Target, the tRNA-modifying enzyme CmoB from Pseudomonadota (possibly one domain of it): MFYHRRSPIEHLLALKDCLVKGGELVLETLVVEGDQHQVLVPEDRYAQMRNVWFLPSVPALELWLRRAGFSDVRCVDVSVTSVEEQRGTEWMKYQSLSDFLDPTDHSKTIEGLPAPIRAVIVAKK

Starting minibinder, 90 residues: QPEMIVIVFDGFPKPDPETNEKSVEKVARYLLRKAKEGKFKQILILVLLADGTVVEGKNLKDLKKKLKENLPKMSPDDRLVVKRLLEVLQ

The predicted pose of the binder on its target:
Amino acid sequence: MFYHRRSPIEHLLALKDCLVKGGELVLETLVVEGDQHQVLVPEDRYAQMRNVWFLPSVPALELWLRRAGFSDVRCVDVSVTSVEEQRGTEWMKYQSLSDFLDPTDHSKTIEGLPAPIRAVIVAKK
Amino acid sequence: QPEMIVIVFDGFPKPDPETNEKSVEKVARYLLRKAKEGKFKQILILVLLADGTVVEGKNLKDLKKKLKENLPKMSPDDRLVVKRLLEVLQ
Repeated sequence: MFYHRRSPIEHLLALKDCLVKGGELVLETLVVEGDQHQVLVPEDRYAQMRNVWFLPSVPALELWLRRAGFSDVRCVDVSVTSVEEQRGTEWMKYQSLSDFLDPTDHSKTIEGLPAPIRAVIVAKK
Repeated sequence: QPEMIVIVFDGFPKPDPETNEKSVEKVARYLLRKAKEGKFKQILILVLLADGTVVEGKNLKDLKKKLKENLPKMSPDDRLVVKRLLEVLQ
């Protein structure tokens, strides 16, 4: 949803408008490694997905939220994709983690782009 | 107007299953903690699935019902993640 948006800032504004004053947004999304100036714009596919428009870093996303008028913006979790973590789970029956990562460099997708990181960001209206 | 909007995203076609599961579990536990605190009465929860489906719940009870109803229509990957979310929300 979020990284499939052509206008992610408008989406954040719309979410804020839906909240009561003092309300809270909990956003889980994909991000990439980087400082507040890092936003990945894939040319075509990202990790075999189509229609991925913008993948910010955590600091960039936090800046977007603050500029949209949210307060108390914080990242409460960051999860890195790991091949080693697949061992012994039921999920291993039905897919391979390496299908979307570069087999020789797991910091990159198969397209050669920075690997995805999942983050949970919390912000208040 | 909701007091909380939660977006849980599982739109990765072949996600890292363990990373997705851990992130979804953490958000679910955050929701459970907030529900126990009694601070938020009106919650909007959006679960975004890899196939583009959005499952919307107005509270945890409503979300659990709609997630269970949608399980047969989900892809195998989405079904696994949603089953884990339902386990955490029990």

The site centered on the target strand from Glu24 to Leu30, flanked by Leu15 and Leu19 on one side and Arg118, Val120 and Val122 on the other. The binder's first strand paired with that strand, and its first helix lay across the target's sheet. All structures and outcomes here were computed, and none was measured. Each mutant was built on the template, the best design at that point, and replaced it only if predicted to be better.

Mutant P13G+K14I+T19Q showed a predicted gain in affinity and became the template. Binder Gly13 largely let go of target Met49, but the new Ile14 packed against Met49 and Pro116, a plausible fit for a nonpolar side chain. Binder Gln19 traded threonine's contact with target Arg118 for hydrogen bonds to the backbone of Ser79 and Val80. No single mutation could be credited.

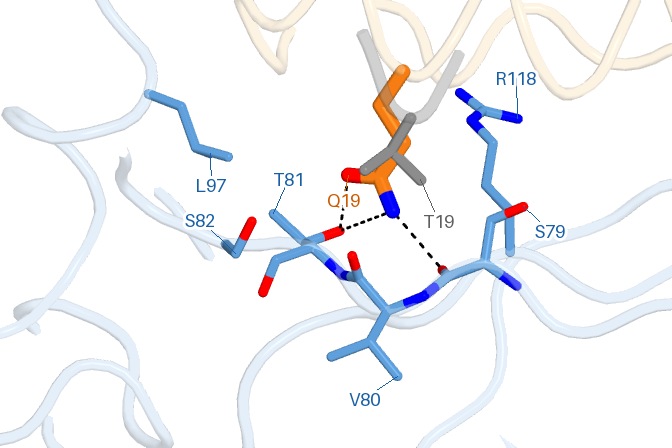
T19Q near target Ser79, Val80 and Arg118, with the old side chain gray, the new one orange and target residues blue. These views use one predicted model apiece and draw its polar contacts as dashes; the text follows the consensus of the predictions, so the two can differ.

The Q1W+M4N+F9V change badly hurt predicted binding. Binder Trp1 lost the contacts with target Asp17 and Cys18, and Val9 lacked phenylalanine's packing against target Met1. The binder shifted, bringing its Asn4 and Val6 into backbone pairing with target Glu24.

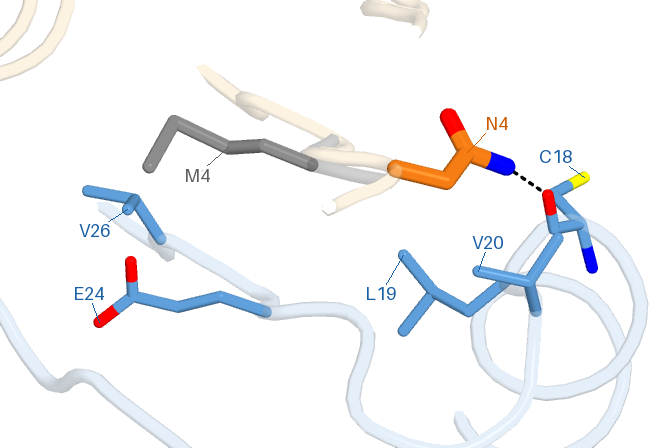
M4N beside target Cys18, Leu19 and Glu24.

V8W+E18D+Y30F appeared detrimental to modelled binding. Binder Phe30 still rested on target Val26 but had no hydroxyl to bond to Glu24. Binder Asp18 lost touch with target Trp91, and Trp8 added no real contact. Either loss may have mattered.

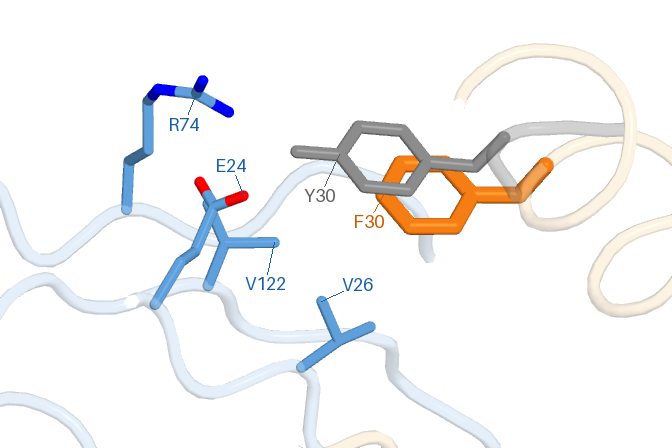
Y30F among target Glu24, Val26, Arg74 and Val122.

Mutant M4R+V8K+F9N showed a large loss in predicted affinity and could not be placed reliably on the target. Adding charges to the pairing strand while removing its aromatic ring probably suited the largely nonpolar surroundings poorly.

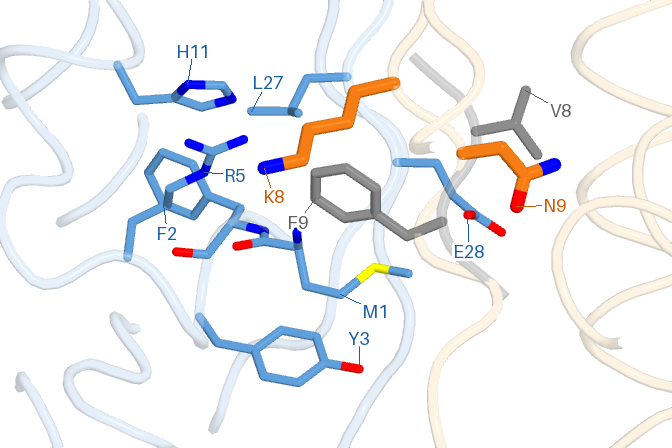
V8K+F9N near target Met1, Tyr3, Leu27 and Glu28.

The P2V+I7F+S23Q change severely hurt predicted binding, leaving the binder's position uncertain. Binder Ile7 had nestled against target Leu15, Leu25 and Leu27, and Ser23 had hydrogen-bonded to target Glu28. Larger side chains may have crowded either spot.

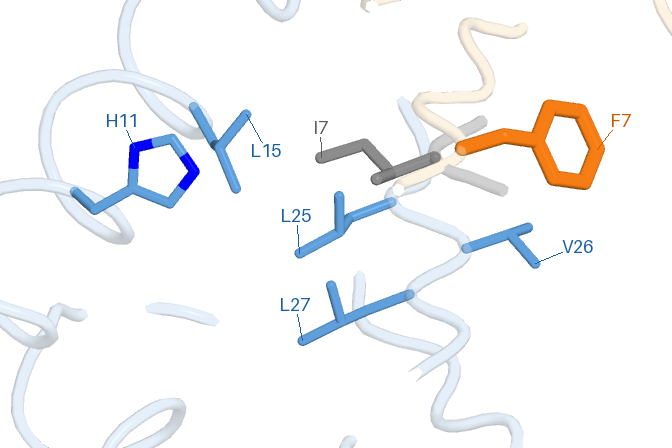
I7F beside target Leu15, Leu25 and Leu27.

P2E+M4I+V6T appeared highly detrimental to computed binding, and no dependable complex emerged. Binder Pro2 had lain against target Cys18, and binder Val6 against target Val26, so polar replacements plausibly weakened both contacts.

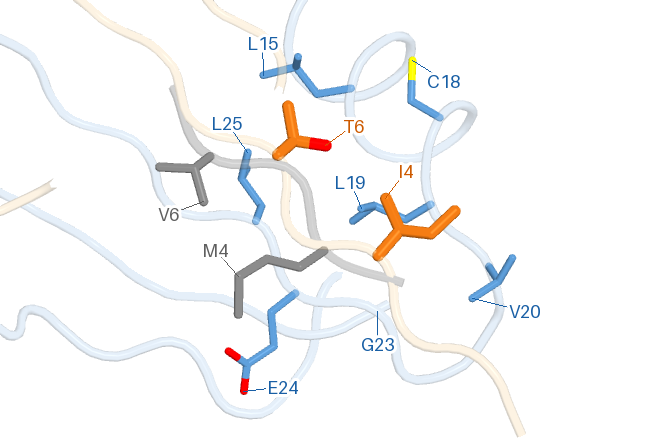
M4I+V6T near target Leu19, Val20 and Glu24.

Mutant G11M+P17M+D77M showed a loss in predicted affinity. Binder Met11 found no lasting partner, position 17 moved from target Met92 to Trp91, and binder Met77 reached target Tyr94. These contacts did not explain the decline.

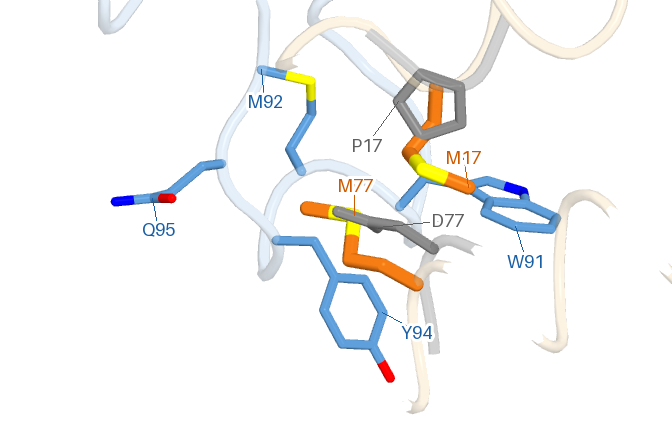
P17M+D77M near target Trp91, Met92 and Tyr94.

The D10E change was neutral for predicted binding and was not kept. Binder Asp10 had only grazed target Glu28 and Arg118. The glutamate bonded to that arginine through its backbone, so the longer side chain seemingly added little.

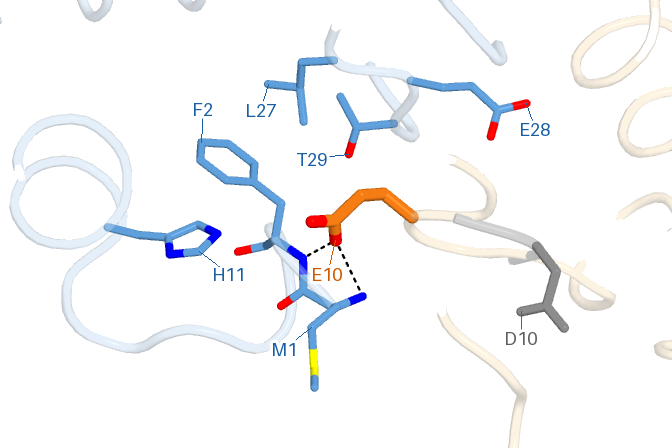
D10E near target Glu28 and Thr29, with the old binder laid onto the new pose.

G52V appeared strongly detrimental to modelled binding. Binder Gly52, in the third strand, had merely brushed target Met1, and valine made no stable contact. Yet the binder moved, and its Gln1 and Pro2 left target Asp17, Cys18 and Val20. The fold may have needed glycine's small size or backbone freedom here.

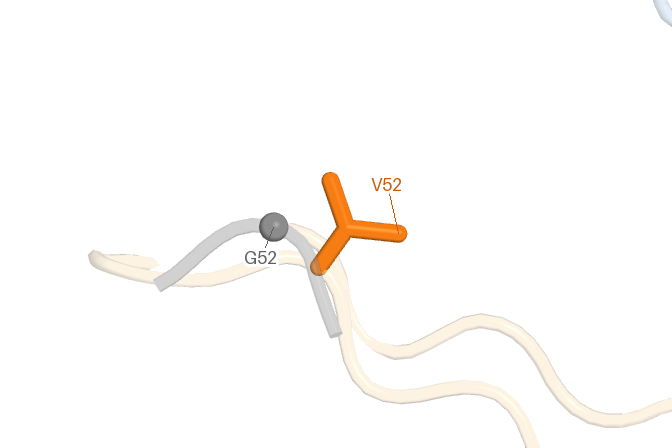
G52V, with the old binder laid onto the new pose and no target residue close enough to draw.

Mutant I5V+I7R+V8E showed a large predicted loss in affinity, with no trustworthy placement. Binder Ile5 and Ile7 had together covered target Leu15, Leu19, Leu25 and Leu27. Shortening one and charging the other probably left this hydrophobic patch poorly matched.

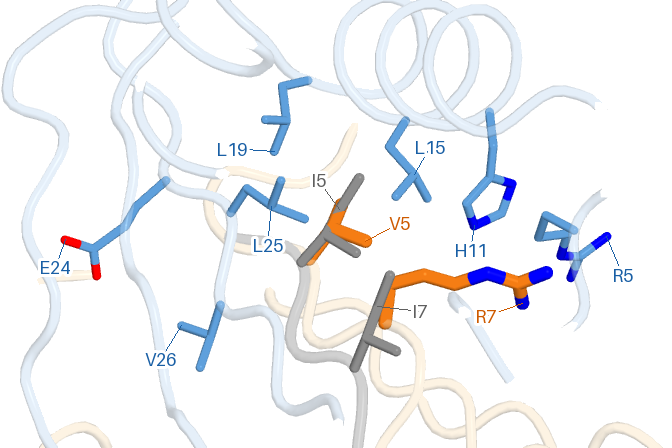
I5V+I7R near target Leu15, Leu19 and Leu25.

The I5L+F9L+F12A change hurt predicted binding. Binder Leu5 kept the strand pairing and leucine contacts but lost target Cys18. Binder Leu9 added contacts with target Phe2, Glu28 and Thr29, while Ala12 touched target Met1 instead of His4. The contacts pointed to no clear cause.

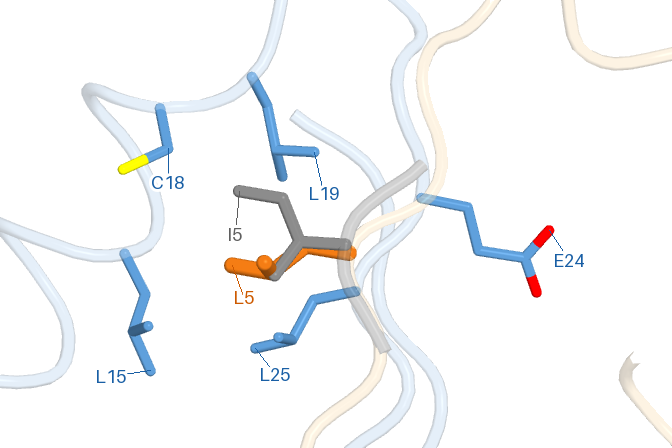
I5L among target Leu15, Cys18, Leu19 and Leu25.

E3F+V6L+N20T appeared highly beneficial to predicted binding, and this mutant became the template. The binder's strand slid by one residue. Position 6, formerly resting on target Val26, now put leucine against target Leu15, Leu19 and Leu25 and paired with the backbone of Glu24 and Val26, as binder Ile5 had done. Binder Met4 took over the role of Glu3, while Phe3 lay against target Glu24. Binder Thr20 kept the hydrogen bond to target Arg118 and added packing there and on Trp91.

Similar shifts had accompanied large predicted losses in Q1W+M4N+F9V and G52V, both with valine at position 6. Leucine may have filled the patch better, although its effect was not isolated.

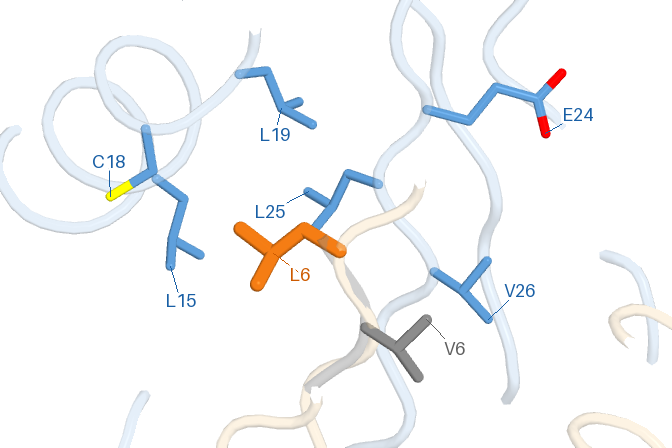
V6L among target Leu15, Leu19, Leu25 and Val26.

Mutant D10I+F12N+S23G showed a steep loss in computed affinity and had no reliable pose. In the new template, binder Asp10 had hydrogen-bonded to target Phe2, Tyr3, Glu28 and Thr29, partly through a side chain that isoleucine could not mimic. Binder Phe12 had covered target Met1, Tyr3 and His4, and Ser23 had bonded to target Glu28. Any of these could have contributed.

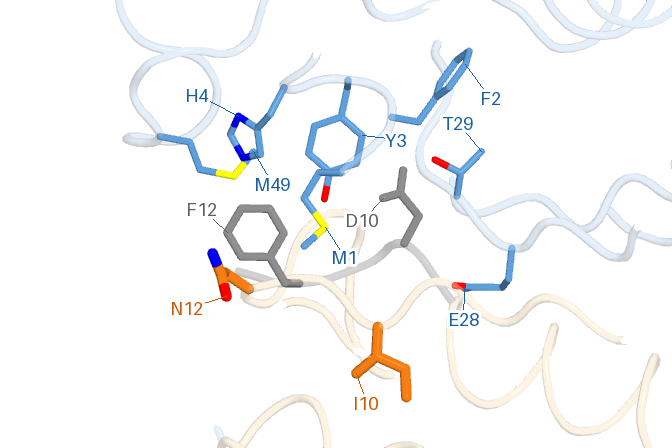
D10I+F12N laid onto the earlier pose, near target Met1, Phe2, Tyr3 and Thr29.

The D10H+E18R+K26R change hurt modelled binding. Binder His10 kept its pairing with target Glu28 but exchanged hydrogen bonds to Phe2, Tyr3 and Thr29 for one to His11. That exchange may have outweighed a new bond from binder Arg18 to the backbone of target Glu85 and a salt bridge from binder Arg26 to target Asp77.

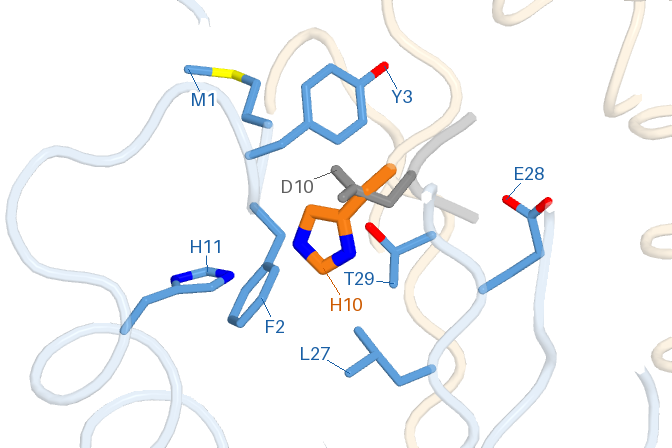
D10H near target Phe2, His11, Glu28 and Thr29.

D16T appeared beneficial to predicted binding and joined the template. Binder Asp16 had skimmed target Leu97, and threonine touched Ser96, Leu97 and Leu101 just as lightly. Nearby, binder Ile14 gained packing on target Phe100 and a backbone hydrogen bond to Arg118, although contacts with target Trp91 and a bond to Tyr3 were lost. Removing a charge beside nonpolar residues may have let the loop settle better.

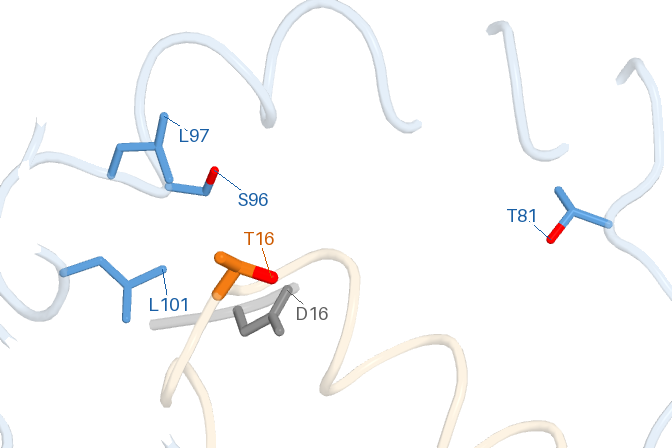
D16T near target Ser96, Leu97 and Leu101.

Mutant P15G+E18A+K26A showed a predicted loss in affinity. Binder Pro15 had packed against target Leu101, Pro116 and Arg118, whereas glycine offered only a backbone bond to target Leu97. Binder Ala26 touched target Asp77 instead of Val78 and Val120, and Ala18 met target Gln86. Reduced nonpolar packing and a looser loop were plausible causes.

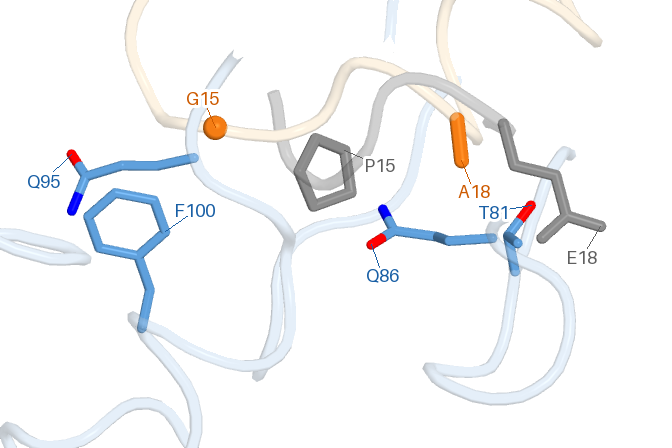
P15G+E18A near target Gln86 and Phe100, with the old binder laid onto the new pose.

The E18D+E21P+V27L change greatly hurt predicted binding. Binder Asp18 gained a salt bridge to target Arg118 and Pro21 reached target Thr89 and Trp91, but Leu27 lost valine's contacts with target Val26 and Val120. The pose shifted, and the binder's first strand shed packing contacts. Proline may have distorted the helix, or leucine may have been too bulky.

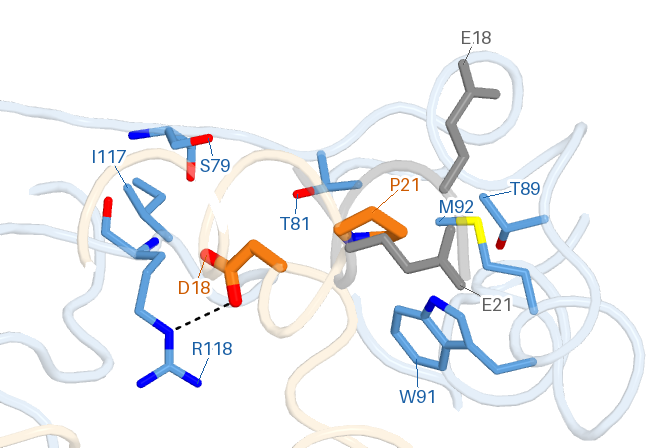
E18D+E21P near target Thr89, Trp91 and Arg118, with the old binder laid onto the new pose.

The best design, predicted to bind far better than the start and with a confidently modelled interface, carried E3F+V6L+P13G+K14I+D16T+T19Q+N20T: QPFMILIVFDGFGIPTPEQTEKSVEKVARYLLRKAKEGKFKQILILVLLADGTVVEGKNLKDLKKKLKENLPKMSPDDRLVVKRLLEVLQ

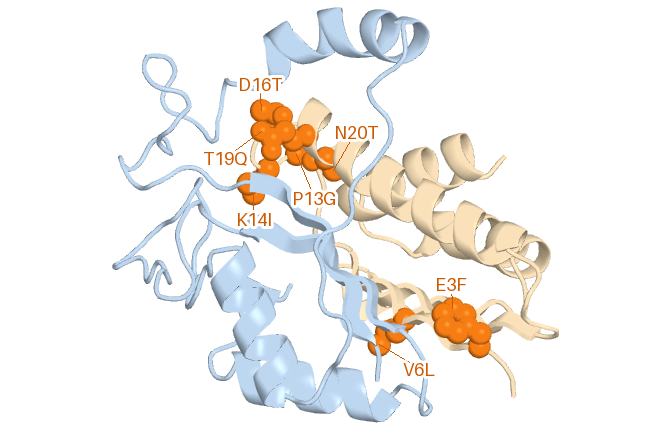
The final complex, with the target pale blue, the binder pale orange and side chains that differ from the start as orange spheres.

Overall, the predictions favored a binder strand whose positions 4, 6, 8 and 10 paired with the backbone of target Glu24, Val26 and Glu28. Nonpolar Met4, Leu6 and Val8 on that strand covered the target's leucine patch, and acidic Asp10 engaged target Tyr3 and Arg118. In the binder's loop, they favored nonpolar Ile14 and Pro15 against target Met49, Phe100, Leu101 and Pro116, followed by uncharged threonine at 16. In its helix, the small hydroxyl-bearing Thr20 and Ser23 bonded to target Arg118, while Lys26, Val27 and Tyr30 covered the valines of the target's sheet, with the tyrosine also bonding to target Glu24.

The predictions disfavored valine in place of binder Gly52. They also went against mutants that made the pairing strand's nonpolar residues charged or polar, replaced binder Ser23 or Pro15, removed the acid at 10 or put proline at 21, though each of those changes came with other mutations.